Substitutions in a minibinder against a DUF4252 domain-containing protein

Target, a DUF4252 domain-containing protein: MINTMRLKQLYTILLLCCVNICFAQNKLFDKYADMDDVTSVYISKKMFQMMPVMETAGLNLANLKGKIESLQILTTQKADLRERMRGEFKALIGKDHEELMRVKDGKTKANFYVKQQGELIQELIMIADMDDGSFSVMQLLGRFTLQDVQEITSEINK

Starting binder and initial lead: SKEALSFLAFLIYLFSAIIFATKIKIEESKGNKKKEKGYKDYLFVSEDLYRIFVKAYEKEKNQ

In silico complex, binder last:
Amino acid sequence: MINTMRLKQLYTILLLCCVNICFAQNKLFDKYADMDDVTSVYISKKMFQMMPVMETAGLNLANLKGKIESLQILTTQKADLRERMRGEFKALIGKDHEELMRVKDGKTKANFYVKQQGELIQELIMIADMDDGSFSVMQLLGRFTLQDVQEITSEINK
Amino acid sequence: SKEALSFLAFLIYLFSAIIFATKIKIEESKGNKKKEKGYKDYLFVSEDLYRIFVKAYEKEKNQ
Repeated sequence: MINTMRLKQLYTILLLCCVNICFAQNKLFDKYADMDDVTSVYISKKMFQMMPVMETAGLNLANLKGKIESLQILTTQKADLRERMRGEFKALIGKDHEELMRVKDGKTKANFYVKQQGELIQELIMIADMDDGSFSVMQLLGRFTLQDVQEITSEINK
Repeated sequence: SKEALSFLAFLIYLFSAIIFATKIKIEESKGNKKKEKGYKDYLFVSEDLYRIFVKAYEKEKNQ
């Protein structure tokens, strides 16, 4: 009886901890998305499925259909928000993500980080600093493989 | 490399979606000058990133 109650309490605590960890990551994006000096764009799974340009420009996007859960991007031009966001989002990245790519053009630079389990990519984060001083963070959530990404250009490369 | 080329194509696709969604937000925000301006400034940022990814894609394709 007492051991059974403690086991149920442990399962309940573990479930609450798992939910709180997910909420903490969502809370960071939600925290900044509600700020007046932050512009937020959110794209749902349904929006990706409804997009009319999925097959435009010869890209093969068939394998990604239904595998993207959401995309959110936050942008600010306020220097204090930029530095706060950079610190907090870099802390989020530094534990479970691997740097995938850097893209640079002039003073604009974008760094990309992925979180994956085996071959399954679950999260892509971009951190970008722009020439005009703007700062952007993008989060893509999904369940797709590197092969799904590689097949996007399969028709272009013949 | 083929991996870099495919990832850049993926970014171009993602930022096409972002630009599309932002243009919808601009239309929805008409009548609210602060929101409309915020989304228009953001559209400029999104289009700048889009152009940078296209430029990087073209460079990688020509390697």

All structures and binding effects described here are predicted by computation rather than measured in the laboratory.

(1) F10I replaces Phe10 in the binder's first helix, which lies among target Leu64, Leu140, Phe144, Val149 and Ile152. With F10I, the modelled complex seems far more loosely bound. No reliable pose emerges, but the smaller, branched isoleucine probably cannot fill this hydrophobic pocket as the ring does.

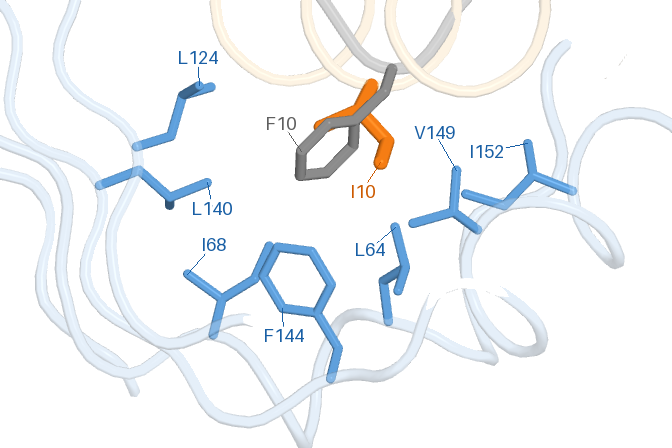
F10I is shown near target Leu64, Leu140 and Phe144, with the old side chain gray, the new one orange and target residues blue. Only one of the repeated predictions is pictured each time, with dashes for its possible hydrogen bonds; the discussion ignores those that don't recur across predictions.

(2) S6V, F10Y and I18R alter binder Ser6, which hydrogen-bonds to target Thr153 and the Gln150 backbone, Phe10 in its pocket, and Ile18, which meets target Ile43, Leu71 and Ile73. This mutant is predicted to be a far poorer binder than the current lead. Its placement is uncertain; losing the serine hydroxyl or burying polar groups could each contribute.

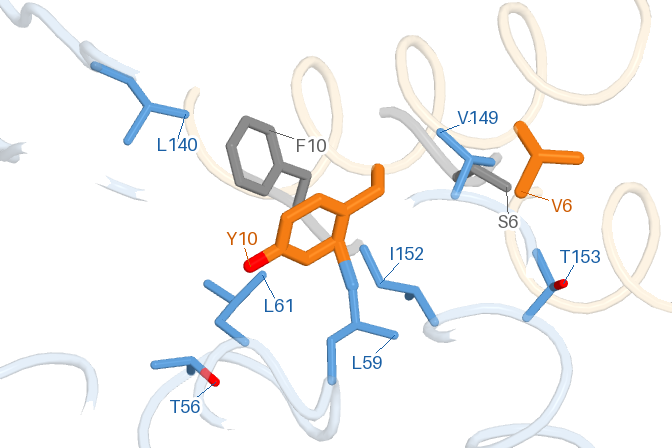
F10Y and S6V are shown near target Leu140, Val149 and Thr153.

(3) S6L changes only binder Ser6, the hydrogen-bond partner of target Gln150 and Thr153. Predicted binding falls far behind that of the current lead. The model settles on no clear pose, but leucine lacks the hydroxyl and may be too bulky beside this target helix.

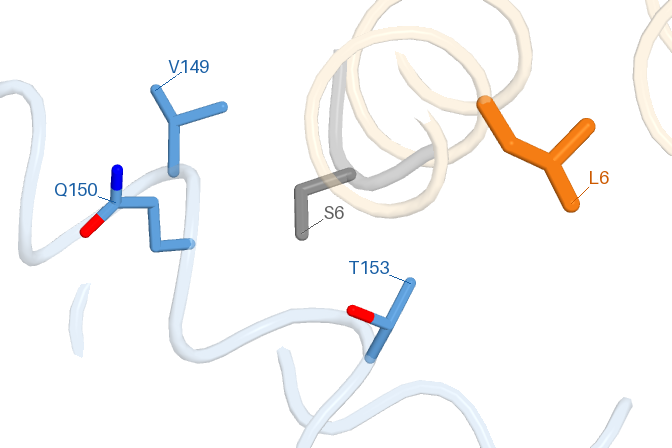
S6L is laid onto the earlier pose beside target Val149, Gln150 and Thr153.

(4) A4R lengthens binder Ala4, which only grazes target Met101 from the start of the first helix. With A4R, the modelled complex seems far more tightly bound, and this mutant becomes the current lead. Arg4 lies against target Met101 and hydrogen-bonds to the Arg102 backbone, while binder Leu14 and Phe53 gain contact with target Leu71 and Ala110, respectively. Arginine's long stem and hydrogen-donating tip probably fasten this end of the helix to the target strand.

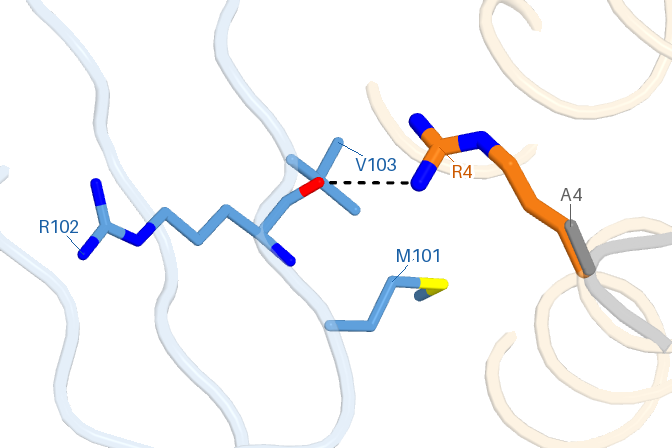
A4R is shown beside target Met101, Arg102 and Val103.

(5) A21V, Y42M and D48K span both binder helices. Ala21 touches target Ile43, Tyr42 covers target Thr39, Val41, Ile73 and Thr75, and binder Asp48 brushes target Thr108. The mutant is expected to be a much weaker binder than the current lead. No dependable structure shows which substitution is responsible.

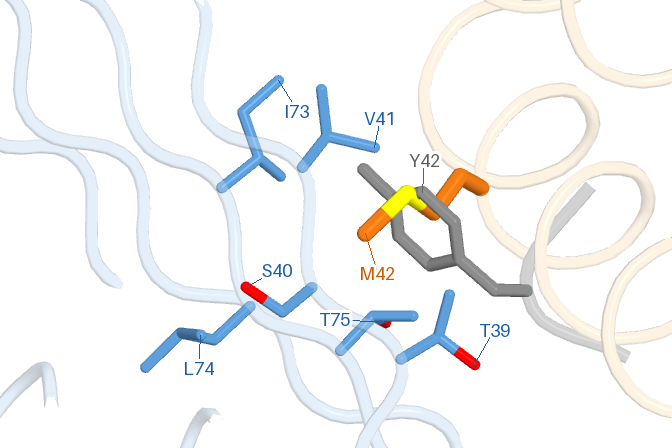
Y42M is shown near target Thr39, Val41, Ile73 and Thr75.

(6) Y42M alone replaces the binder's second-helix tyrosine, which rests on the target strands bearing Val41 and Ile73. Computed binding trails that of the current lead by a wide margin. The pose is unresolved; in this background, flexible methionine may not make up for the ring's broad packing surface.

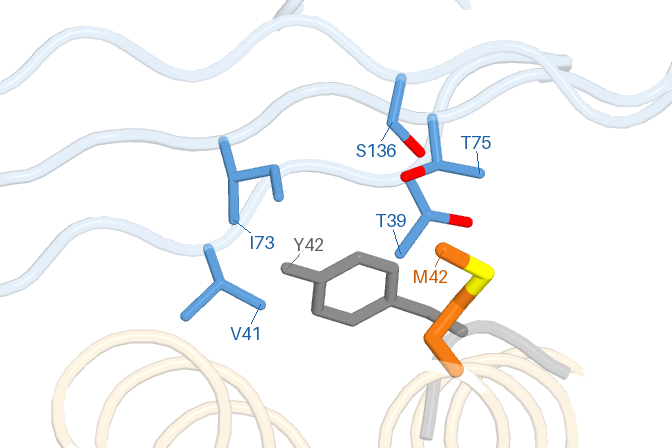
Y42M is laid onto the earlier pose near target Val41, Ile73 and Thr75.

(7) F53L shrinks binder Phe53, which contacts target Val103, Ala110 and Phe112 from the second helix. With F53L, the predicted complex seems more loosely bound. Leu53 retains only target Val103, although binder Leu49 gains contact with target Met126. Leucine probably lacks the reach to span this hydrophobic patch.

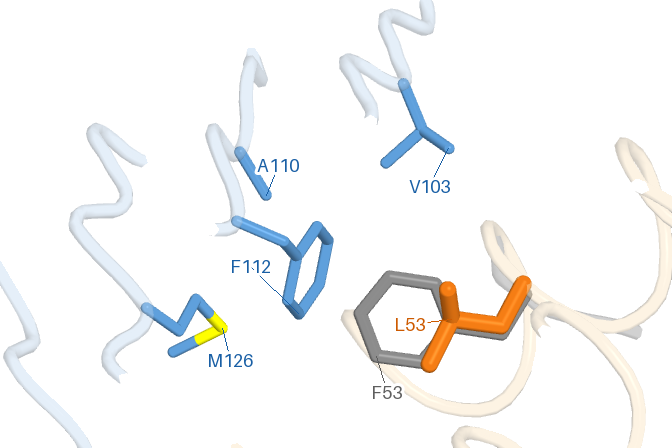
F53L is shown with target Val103, Ala110, Phe112 and Met126.

(8) S6A, F7I and F53L change binder Ser6, beside target Val149, Gln150 and Thr153; Phe7, against target Leu100, Met101, Phe112 and Leu124; and Phe53, on the patch just described. The mutant is predicted to be a far poorer binder than the current lead. Ala6 makes only glancing contact, Ile7 keeps target Leu100 and Leu124, and Leu53 keeps target Phe112. Binder Arg4 also loses its hydrogen bond, and these losses probably add up.

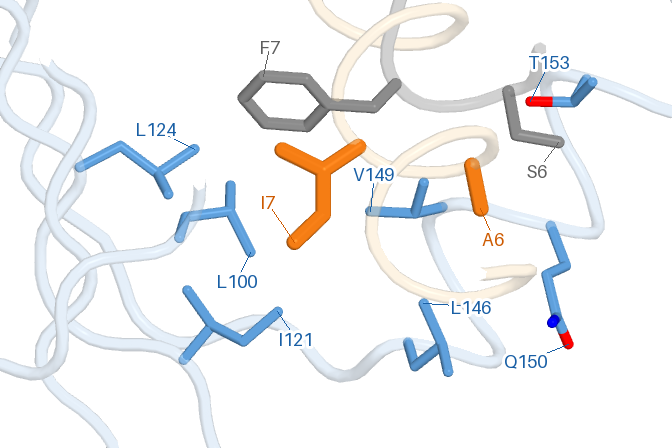
F7I and S6A are shown near target Leu100, Leu124, Gln150 and Thr153.

(9) E3Q neutralizes binder Glu3, which scarcely reaches target Gln150. Predicted binding lags far behind that of the current lead. Gln3 has no stable contact, the binder shifts, and its Arg4 and Ser6 lose their hydrogen bonds to the target backbone. The shift may account for the loss, but the local contacts do not explain the shift.

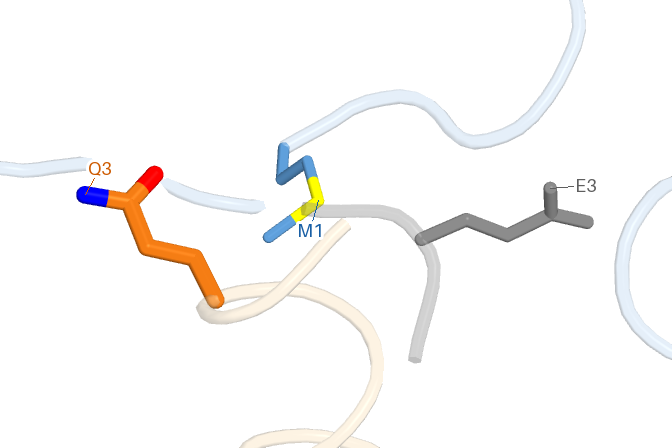
E3Q is shown with target Met1, the old binder laid onto the new pose.

(10) E3H, L14S and I18Y alter binder Glu3, near target Gln150; Leu14, against target Phe48, Leu71 and Leu140; and Ile18, against target Leu71 and Ile73. With these substitutions, the computed complex seems much more loosely bound. No trustworthy pose results, though serine could leave a hydrophobic cavity and tyrosine could crowd the target strand.

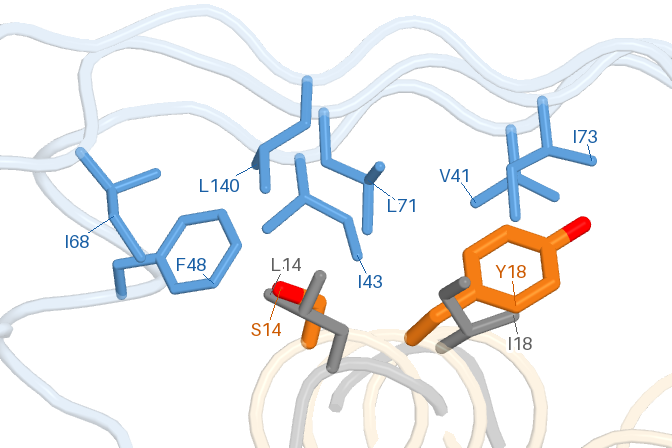
I18Y and L14S are shown near target Phe48, Leu71, Ile73 and Leu140.

(11) A9Y, T22Y and V45E replace binder Ala9, which skims target Leu59, Ile152 and Thr153; Thr22, which skims target Val41; and Val45, seated on target Thr75 and Met130. The mutant is expected to bind far less well than the current lead. Tyr9 reaches target Ile156, Tyr22 remains marginal, and Glu45 only grazes target Thr75. Placing a charge where valine packed is a plausible cause, but it is not tested alone.

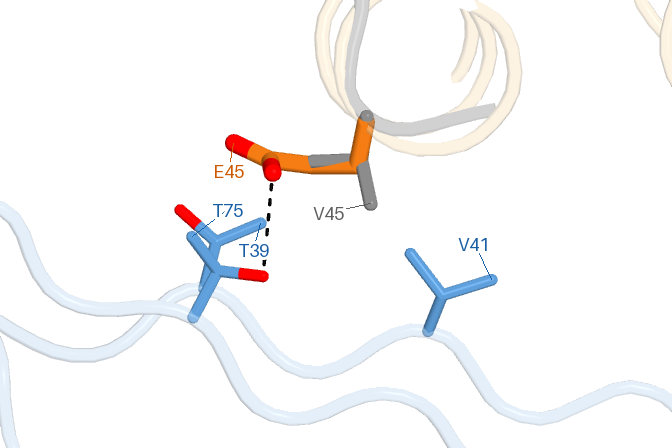
V45E is shown with target Thr39, Val41 and Thr75, the old binder laid onto the new pose.

(12) S16M enlarges binder Ser16, which lightly contacts target Met54. Modelled binding falls far short of that of the current lead. Met16 finds no steady partner and the pose moves, with binder Phe7 leaving target Phe112 and Leu124 for Leu146. Displacement of this ring probably outweighs the new contacts of binder Tyr13 with target Leu59 and Ile152.

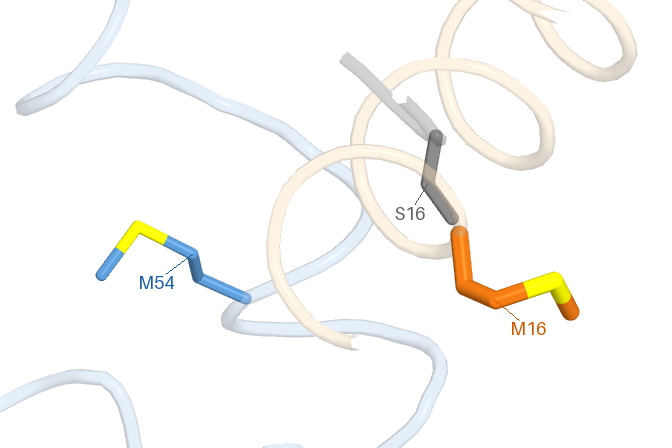
S16M is shown beside target Met54.

(13) E3D, F7R and Y42L change binder Glu3, near target Gln150; Phe7, in the pocket around target Phe112; and Tyr42, over target Val41 and Ile73. With this combination, the predicted complex seems far more loosely bound. Its geometry is uncertain, but burying arginine among nonpolar residues is a likely contributor.

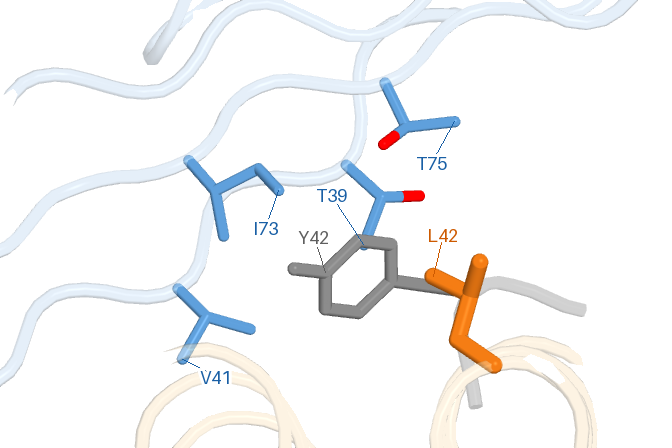
Y42L is laid onto the earlier pose near target Thr39, Val41, Ile73 and Thr75.

(14) R4E reverses the charge of binder Arg4, which engages target Met101 and the Arg102 backbone. The mutant is predicted to be a much poorer binder than the current lead. Glu4 still touches target Met101, but the hydrogen bond disappears, the pose shifts, and binder Ser6 loses its hydrogen bonds too. This suggests that arginine's donor group or positive charge matters beyond packing alone.

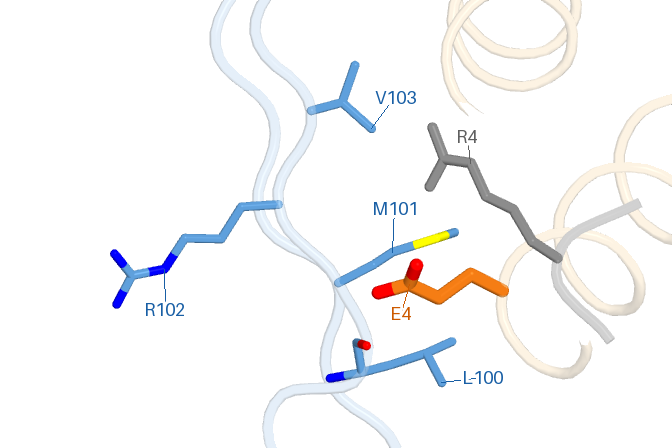
R4E is shown beside target Leu100, Met101, Arg102 and Val103.

(15) I24V trims binder Ile24, late in the first helix and in faint contact with target Met47. Computed binding trails that of the current lead. Val24 has no lasting contact, and binder Tyr13 and Ala17 both lose target Phe48, so the effect may be indirect.

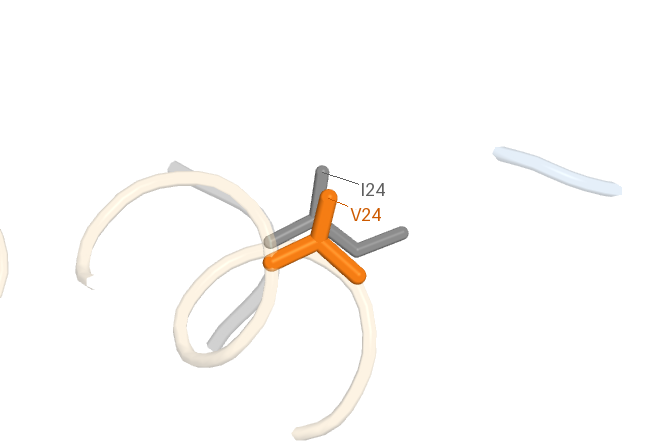
I24V is shown with the old binder laid onto the new pose and no target residue close enough to draw.

(16) L5F, F7W and D48S replace binder Leu5 and Asp48, which brush target Thr153 and Thr108, respectively, and binder Phe7 in its hydrophobic pocket. With these substitutions, the modelled complex seems far more loosely bound. No convincing pose is found; tryptophan may overfill the pocket, although the other changes cannot be excluded.

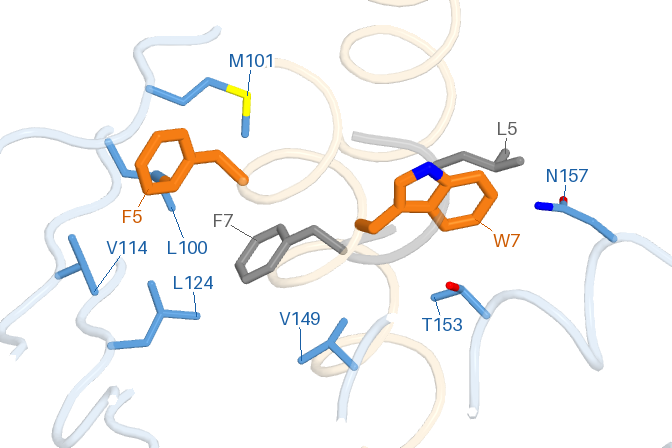
F7W and L5F are shown near target Leu100, Met101, Leu124 and Thr153.

(17) A17I enlarges binder Ala17, which sits against target Phe48 and Met51. The mutant is predicted to bind on par with the current lead, and the substitution is not kept. Ile17 additionally reaches target Ile43, but binder Phe15 and Phe20 lose target Ile73 and Pro52, respectively. The gains and losses appear to cancel.

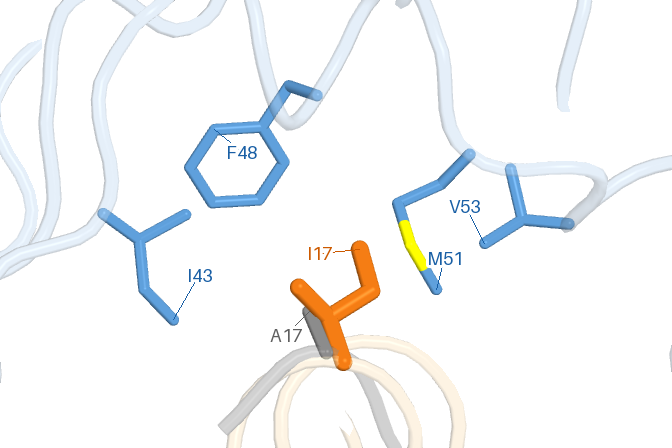
A17I is shown with target Ile43, Phe48 and Met51.

(18) F7A removes the ring of binder Phe7 from among target Leu100, Met101, Phe112 and Leu124. Expected binding drops far below that of the current lead. The mutant cannot be placed reliably, but a methyl group presumably leaves this pocket largely empty.

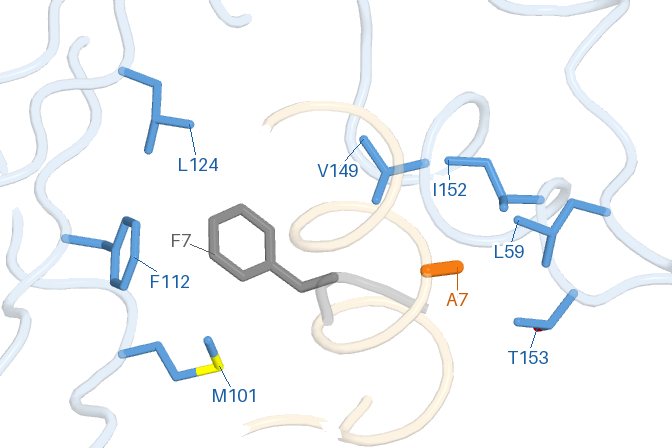
F7A is laid onto the earlier pose near target Met101, Phe112 and Leu124.

(19) A21V, Y42M and F44K alter binder Ala21, against target Ile43; Tyr42, over target Thr39, Val41, Ile73 and Thr75; and binder Phe44, which has no steady target contact. With these substitutions, the modelled complex seems far more tightly bound, and this mutant becomes the current lead. Val21 adds target Val41, Met42 adds target Ser40 and Leu74, and Lys44 forms a salt bridge with target Asp132. Binder Lys34, Gly38 and Asp41 also engage target Asp36, Thr39 and Gln77, respectively. Mutant 5 shares A21V and Y42M, so Lys44 may help seat the second helix, but that mutant also carries D48K, and F44K is never tested alone.

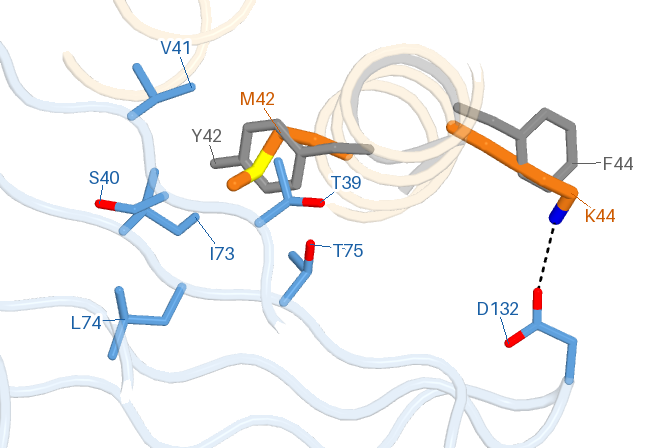
Y42M and F44K are shown near target Val41, Ile73, Thr75 and Asp132.

The best design overall by prediction carries A4R, A21V, Y42M and F44K: SKERLSFLAFLIYLFSAIIFVTKIKIEESKGNKKKEKGYKDMLKVSEDLYRIFVKAYEKEKNQ

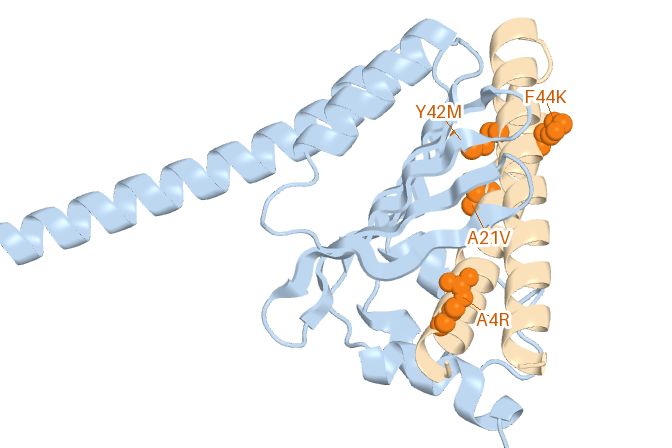
The whole final complex is shown with the target pale blue, the binder pale orange and side chains that differ from the start as orange spheres.

The predictions favor a binder that covers the target's hydrophobic strands and neighbouring helices with closely fitted side chains. Phenylalanine is preferred at binder positions 7, 10 and 53, where smaller residues weaken predicted binding. Binder Leu14, Ile18 and Val45 extend this nonpolar surface, although they are varied only in combinations, and position 17 accepts alanine or isoleucine.

At the edges, the predictions favor polar anchors: binder Arg4 for the target Arg102 backbone, and a small hydroxyl-bearing Ser6 for target Thr153. Binder position 42 depends on context, with methionine disfavored alone but favored together with Val21 and Lys44, the latter facing target Asp132. The predictions argue against shrinking the phenylalanines, placing leucine at position 6 or glutamate at position 4 and, more tentatively, burying charges in the hydrophobic face. Peripheral positions also call for caution, since substitutions at binder Glu3, Ser16 and Ile24 each lower predicted binding despite their slight contact with the target.